Researcher: The starting design is an 80-residue minibinder: SEELRKLRKKFIKELRKLYKEMEKRGEEPTFYNYMEGHPDFLKDELGYDPDKESEEFIDAVDDLINDVAAEMLEEQEAEQ

Its target is the Listeria 6-O-methylguanine DNA methyltransferase, DNA binding domain protein: MKGRPEIMIPAEFEERVFTIIKQIPRGKVTTYGQIAYMAKFPRHSRLVGSLLKKSVRPKTVPCHRVVNSMGRLVPGWEEQRYLLEEENVPFKPNGYVNLKLAFWQG

Predicted starting complex, target first:
């Protein structure tokens, strides 16, 4: 981990995260942990989640394609399911994304 | 917490078995293969129904899963 623990790794990490998210293909999803790994900070999946929660979600960044390790959508963001369904992302009966069919690992 | 520490030990043991099986098949290890093989791990092993647990607890389990996956991947990279 670079820098002090309380500040995290601000600009370099954030840039890598959004660059990765922009690459997620339509119809696919990835996870917070996979993004953290690809950004070279594999132990910081929680920081990815925090970053996405605080960010403005511009239409050019497909944050809706990011789910947790079980395929669970963001609680309280009900439009996320609609956006993924428009992209034909498959879901399991419990409402989680079917990661076996939709997972993108870069 | 002590519950999450015990869960971590069990996950590490099961993921190491999965990684060995995936290596024999020439596959890259991923968490989705583990979850497909253990869909009720929390209920069966620890008595937690993920559909009935708090969002905070489920997030902690997700963090645990990601931490273990990162450790396994870092071990693979260190061998190269």

How does the binder sit?

Modeller: Mostly on its third helix. Binder D62 hydrogen-bonds to target S69, while binder D59, D63 and E74 form salt bridges with target R72, R46 and R43, respectively. From the second helix, binder Y32 rests against target F103. All structures and binding outcomes here are computed, not measured.

Researcher: Binder D62 touches target N68 and S69, binder I65 meets that same serine, and binder E71 grazes target R43. Assume D62N/I65V/E71M is introduced. Is binding predicted to drop?

Modeller: Yes, it's predicted to drop, and no reliable pose emerges. Disturbing the aspartate's hydrogen bonds may contribute. The starting design remains the template, the design each variant is built on and compared with.

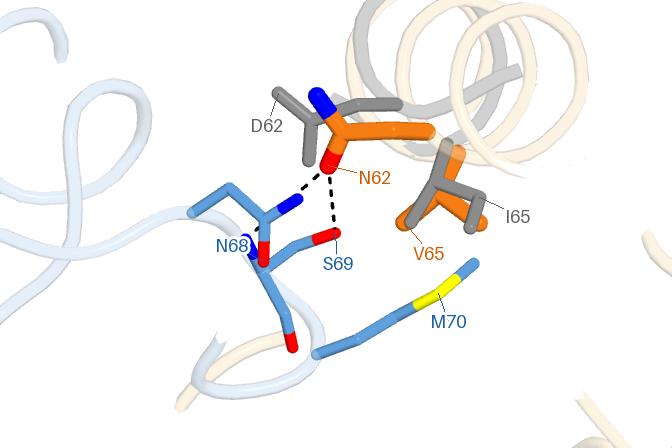
D62N and I65V near target N68, S69 and M70, with old side chains gray, new ones orange and target residues blue. Dashes in these pictures mark polar contacts in a single prediction; a bond that most other predictions lack is treated as absent in the text.

Researcher: Binder N66 hydrogen-bonds to target S45, while binder E55 and E77 skim target R72 and Y37. With E55V/N66S/E77D, is binding tightened or loosened?

Modeller: Loosened, by the look of the prediction. The binder's placement becomes uncertain, but serine may be too short to replace asparagine.

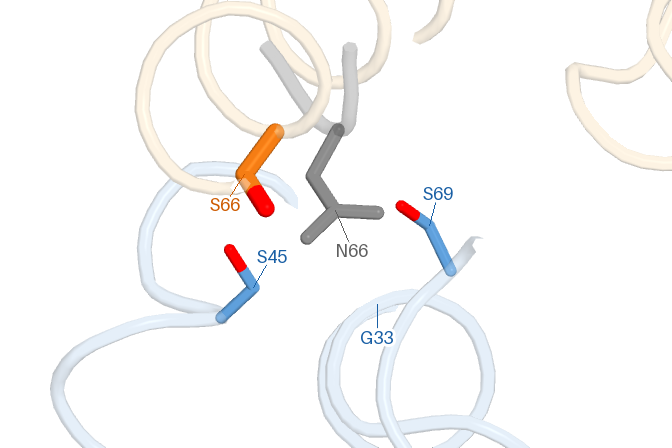
N66S near target G33, S45 and S69.

Researcher: Binder F31 and K43 have no steady contacts, and A70 lies against target P42 and R43. What's your best estimate for F31R/K43E/A70Q?

Modeller: It strengthens binding, by this estimate, and becomes the template. Binder R31 hydrogen-bonds to the target's G33 backbone and leans on its Y37. Binder E43 pairs with target K92 and N94, and Q70 keeps alanine's partners. Arginine's reach and hydrogen-bond donors plausibly help, though no swap is isolated.

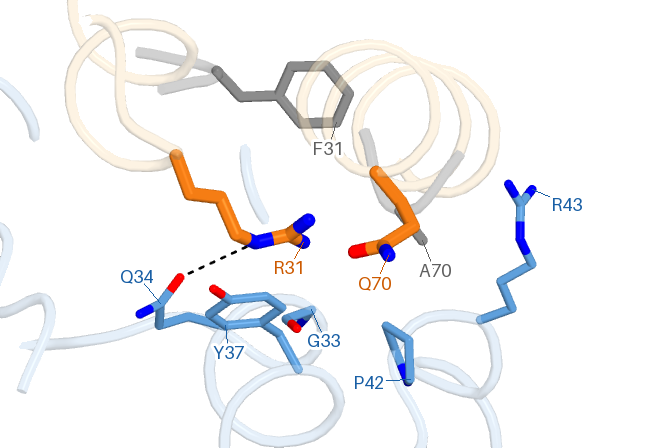
A70Q and F31R near target G33, Y37, P42 and R43.

Researcher: With binder R31 on target G33 and Y37, and binder Q70 on target P42 and R43, does R31L/Q70A do anything to binding at all?

Modeller: Yes, it's predicted to weaken it. Alanine keeps the same neighbours, but leucine, whose side chain cannot hydrogen-bond, loses touch. Binder Y32 takes up the bond to target G33, apparently without compensating.

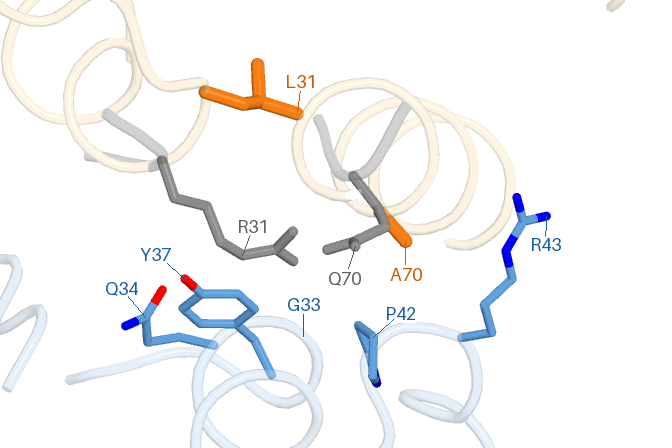
Q70A and R31L beside target G33, Y37, P42 and R43.

Researcher: Binder Y32 hydrogen-bonds to the target's K100 backbone and touches its F103 and Q105. Binder E43 holds target K92 and N94. Should Y32F/E43Y go into the affinity-maturation round?

Modeller: Yes; it's predicted to boost binding, so both swaps carry forward. Binder F32 nestles among target L99, K100 and F103, while Y43 finds no steady partner. Elsewhere, binder P39, D63 and D67 gain contacts with target M70, S45 and R43. Dropping the hydroxyl may let the ring at 32 settle into that largely nonpolar patch.

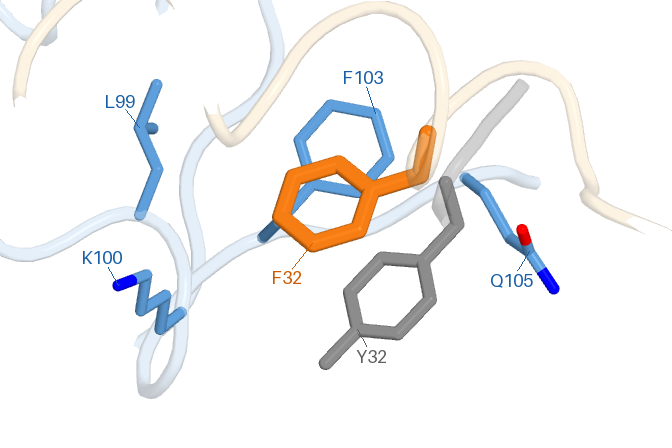
Y32F near target L99, K100, F103 and Q105.

Researcher: Binder E45 has no steady contact, and D51, in a loop, brushes target Y96. Is binding gained or reduced with E45K/D51E?

Modeller: Gained, in the prediction, making this the template. Binder K45 remains unengaged and E51 only grazes target N94, so the contacts don't explain the gain.

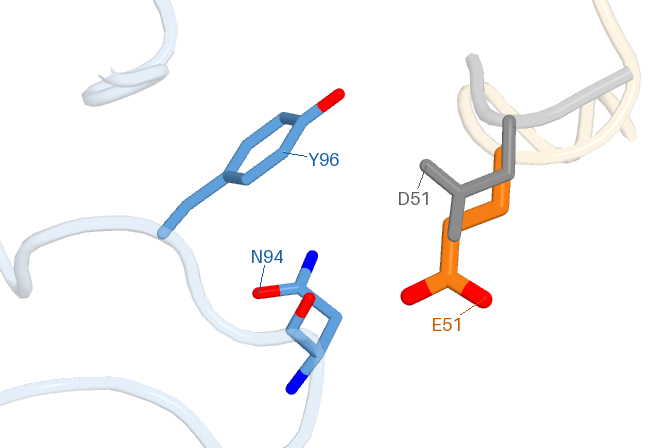
D51E near target N94 and Y96.

Researcher: Binder Y43 now skims target M70, N94 and Y96, and binder D59 has a backbone hydrogen bond with target R46. Assume Y43E/D59E is introduced. Is binding predicted to drop?

Modeller: Yes, sharply. Binder E43 regains target K92 and N94, but E59 hardly reaches target R46, and binder E55 leaves target P75. The restored salt bridge seemingly cannot offset the disturbance along the third helix.

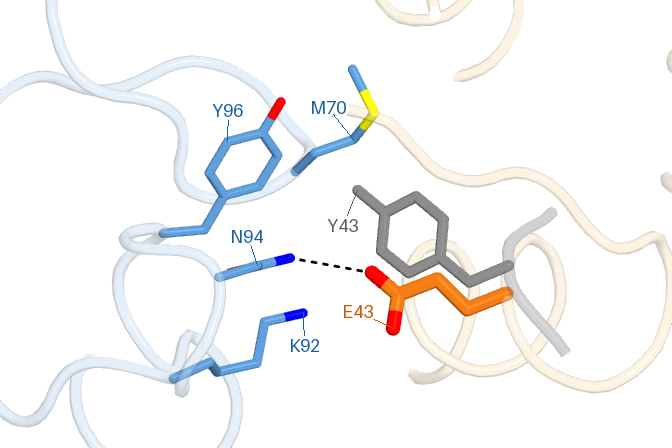
Y43E near target M70, K92, N94 and Y96.

Researcher: Binder I58 rests on target R72, and binder V61 brushes target M70. With I58S/V61F, is binding tightened or loosened?

Modeller: Greatly loosened, as modelled, with no dependable pose. Phenylalanine may crowd the interface, or polar serine may give up useful packing.

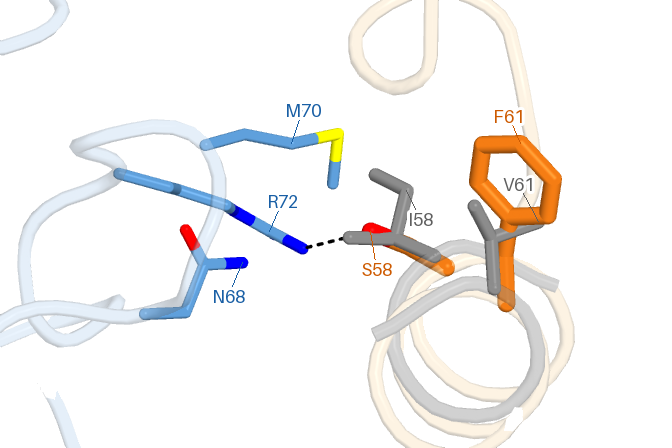
I58S and V61F near target N68, M70 and R72.

Researcher: Binder D44 lacks a steady partner, and D59 has its backbone bond with target R46. Could you estimate whether D44N/D59E strengthens, weakens or preserves binding?

Modeller: Weakens, by this estimate. Binder N44 stays unengaged and E59 adds a salt bridge to target R46, but binder R31 loses its bond to target G33 and binder E55 leaves target P75. Those losses may outweigh the added charge pair.

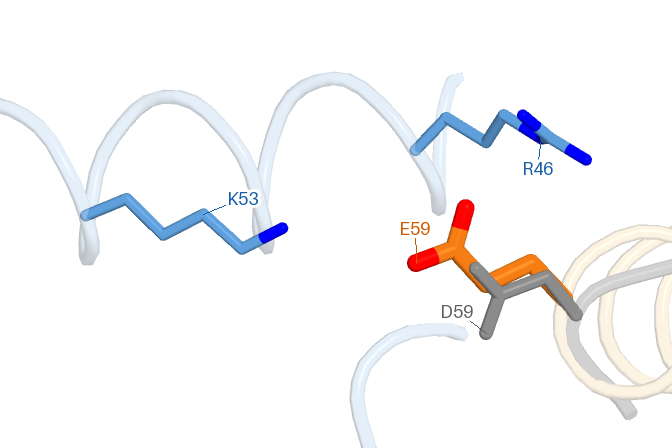
D59E near target R46 and K53.

Researcher: Binder R31 engages target G33, Q34 and Y37, and binder D62 holds target N68 and S69. Binder I58 meets target R72, and binder D67 grazes target R43. Does R31V/I58Y/D62Q/D67E do anything to binding?

Modeller: Yes, it weakens predicted binding severely, leaving no trustworthy pose. Replacing two hydrogen-bonding residues at once is a plausible cause.

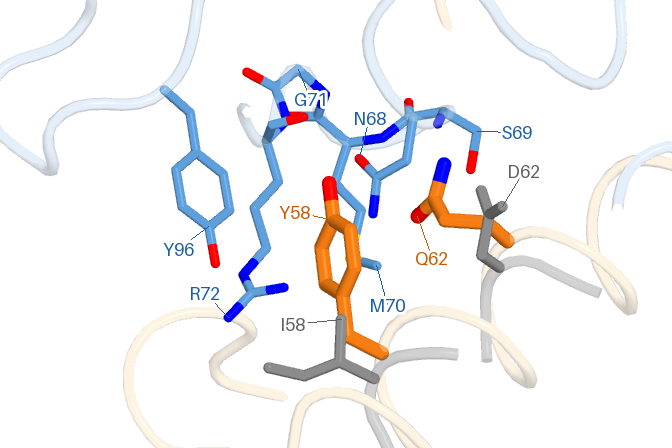
I58Y and D62Q laid onto the earlier design's pose, near target N68, S69, M70 and R72.

Researcher: Binder F32 sits among target L99, K100 and F103, and binder L73 skims target Y37. Should F32M/L73V go into affinity maturation?

Modeller: No; it's expected to undermine binding badly. Methionine keeps only target F103, valine loses touch, and binder R31 and M35 shed contacts too. A flexible chain may fill the patch less well than a ring.

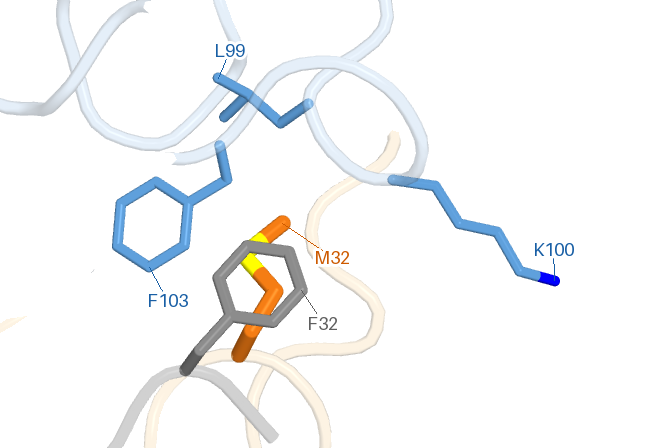
F32M near target L99, K100 and F103.

Researcher: Binder R31 hydrogen-bonds to target G33 and Q34, and binder Q70 lies on target P42 and R43. Is binding gained or reduced with R31F/Q70A?

Modeller: Much reduced, as computed. Alanine retains both neighbours, but phenylalanine makes no lasting contact, and binder M35 and P39 lose their packing. This suggests that hydrophobic bulk cannot replace arginine's hydrogen bonds, although Q70A again comes along.

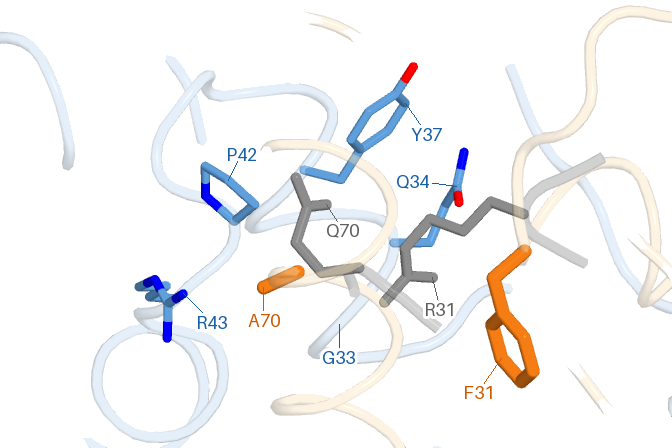
Q70A and R31F near target G33, Q34, Y37, P42 and R43.

Researcher: Assume F32D/D67Q replaces the ring on target L99, K100 and F103 and the aspartate grazing target R43. Is binding predicted to drop?

Modeller: Yes, steeply, and the binder cannot be placed reliably. A small, charged side chain probably suits that nonpolar patch poorly.

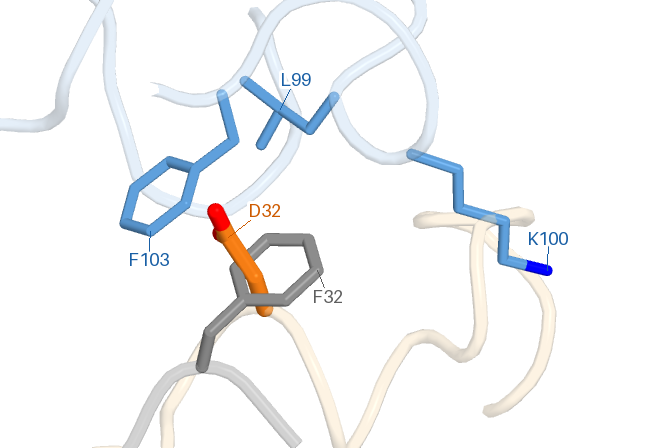
F32D laid onto the earlier design's pose, near target L99, K100 and F103.

Researcher: F32Y/D59E changes that same ring and the residue with a backbone bond to target R46. Is binding tightened or loosened?

Modeller: Loosened considerably, by the prediction. Binder Y32 hydrogen-bonds to the backbone of target L99 and K100, and binder E59 bridges to target R46, yet binder M35 and E55 lose target T31 and P75. The new polar bonds may come at the expense of packing elsewhere.

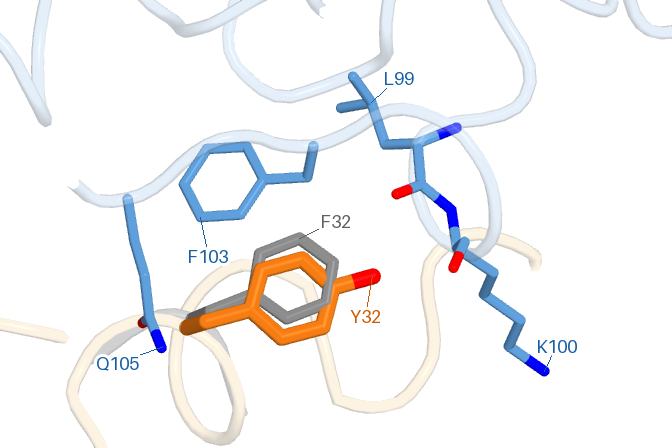
F32Y near target L99, K100, F103 and Q105.

Researcher: Binder D59 contacts target R46, and binder D62 bonds to both backbone and side chain of target S69. What's your estimate for D59E/D62E?

Modeller: It weakens binding greatly, by this estimate, with no credible pose. Both charges are preserved, so length probably matters, perhaps in the close fit to target S69.

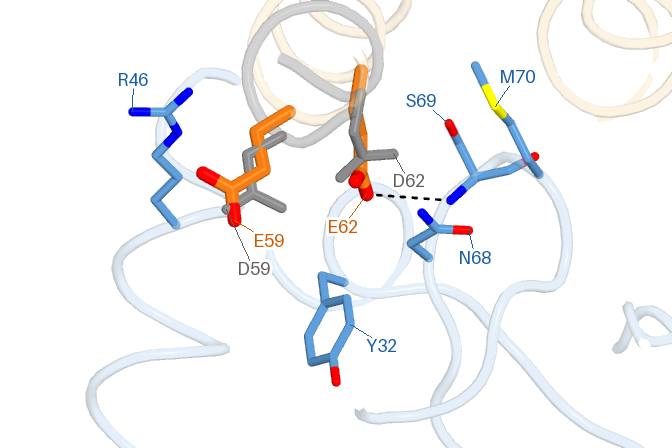
D62E and D59E near target R46, N68 and S69.

Researcher: Binder P39 and I58 lie against target M70 and R72, while binder D59 and D63 both engage target R46. Does P39N/I58A/D59E/D63E do anything to binding?

Modeller: Yes, it's predicted to strengthen it, and all four swaps enter the template. Binder N39 keeps target M70, which binder Y43 and Y48 now also press against, and binder A58 just grazes target R72. Binder E59 bridges to target K53, and binder E63 to target R4 and R46. Longer acids may span this basic surface better. D59E also appears in losing variants, so its effect likely depends on its neighbours.

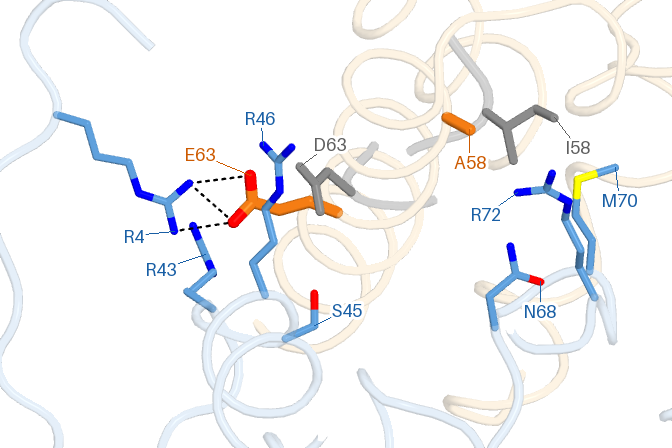
D63E and I58A near target R4, R46, M70 and R72.

Researcher: Binder F32 still touches target L99, K100 and F103, and binder E74 pairs with target R43. Should F32R/E74Y go into the maturation round?

Modeller: No; predicted binding falls heavily, and the pose is unresolved. Putting charge on the nonpolar patch and removing a salt bridge could each hurt.

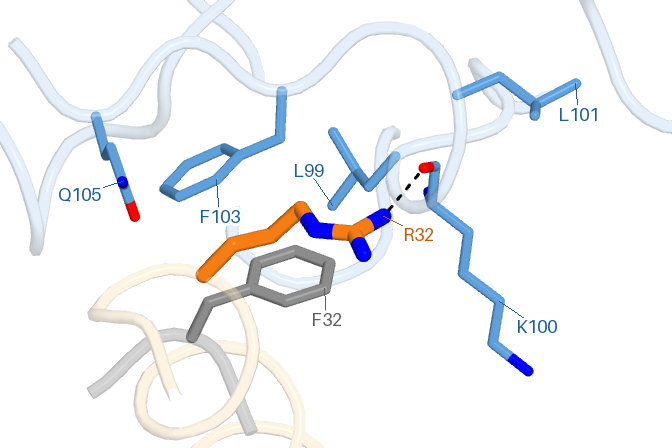
F32R near target L99, K100 and F103.

Researcher: Binder K13, in the first helix, and loop residues E28 and P29 have no steady target contacts. Is binding gained or reduced with K13S/E28R/P29V?

Modeller: Strongly reduced, as modelled. The replacements don't engage the target either, so contacts offer no explanation. Losing proline might alter the turn into the second helix.

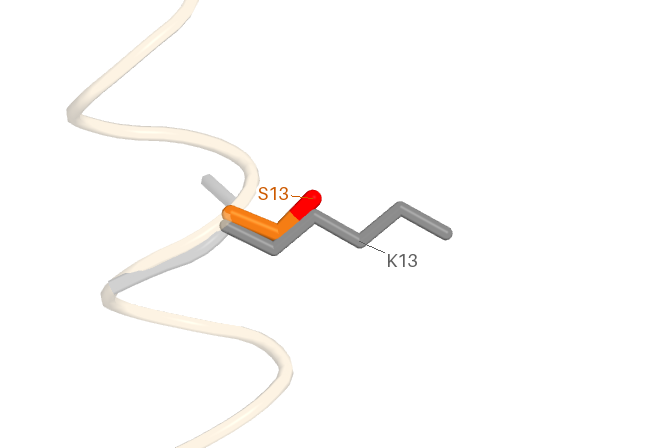
K13S, with no target residue close enough to draw.

Researcher: Binder K6 and I12, in the first helix, also lack target partners. Assume K6A/I12R is introduced. Is binding predicted to drop?

Modeller: Yes, by a lot. Neither new residue engages the target, but binder M35 and E63 lose packing against target T31 and R46. Arginine might disrupt the binder's own core, though that is conjecture.

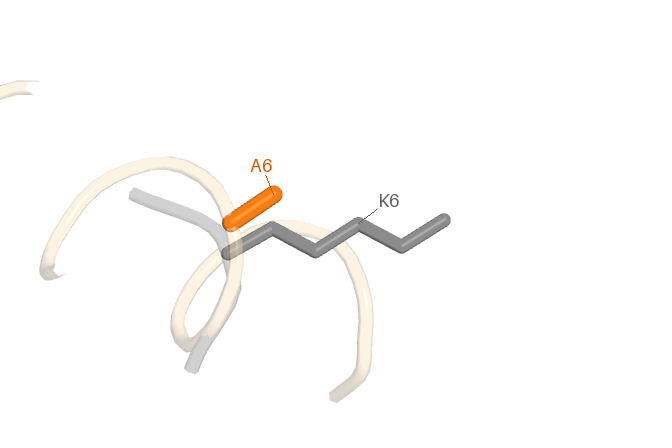
K6A, with no target residue near enough to show.

Researcher: Which design comes out best overall?

Modeller: The one carrying F31R/Y32F/P39N/K43Y/E45K/D51E/I58A/D59E/D63E/A70Q. It has a confidently modelled interface and is predicted to bind far better than the start: SEELRKLRKKFIKELRKLYKEMEKRGEEPTRFNYMEGHNDFLYDKLGYDPEKESEEFAEAVDELINDVAQEMLEEQEAEQ

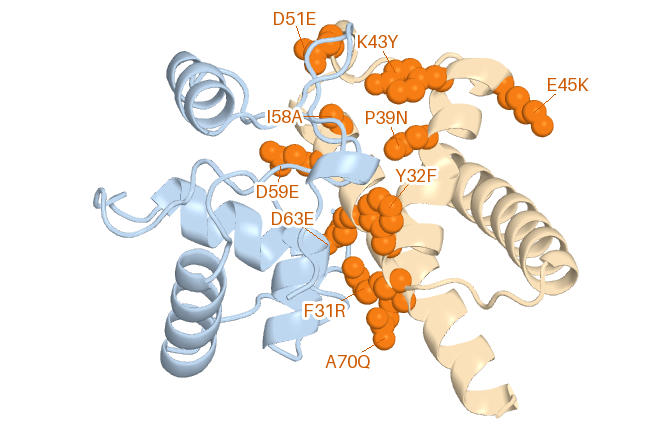
The final complex, target pale blue and binder pale orange, with side chains that differ from the start as orange spheres.

Researcher: What does this target want from a binder?

Modeller: The swaps come in groups, so each preference is an inference. On the binder's second helix, the predictions favor phenylalanine at 32 against target L99, K100 and F103, and arginine at 31 beside target Y37. They also favor packing around target M70, supplied by binder N39 and Y43 and the following loop.

On the third helix, they favor a short aspartate at 62 and asparagine at 66 for hydrogen bonds to target S69, with glutamine at 70 over target P42 and R43. Glutamates at binder 55, 59, 63 and 74 complement the target's arginines and lysine, though E59 is favored only alongside binder N39, A58 and E63.

The predictions disfavor charge or methionine at 32, nonpolar residues at 31 and even conservative swaps at 62. They also argue against trading packing for an extra salt bridge, or assuming that residues outside the interface are free to change.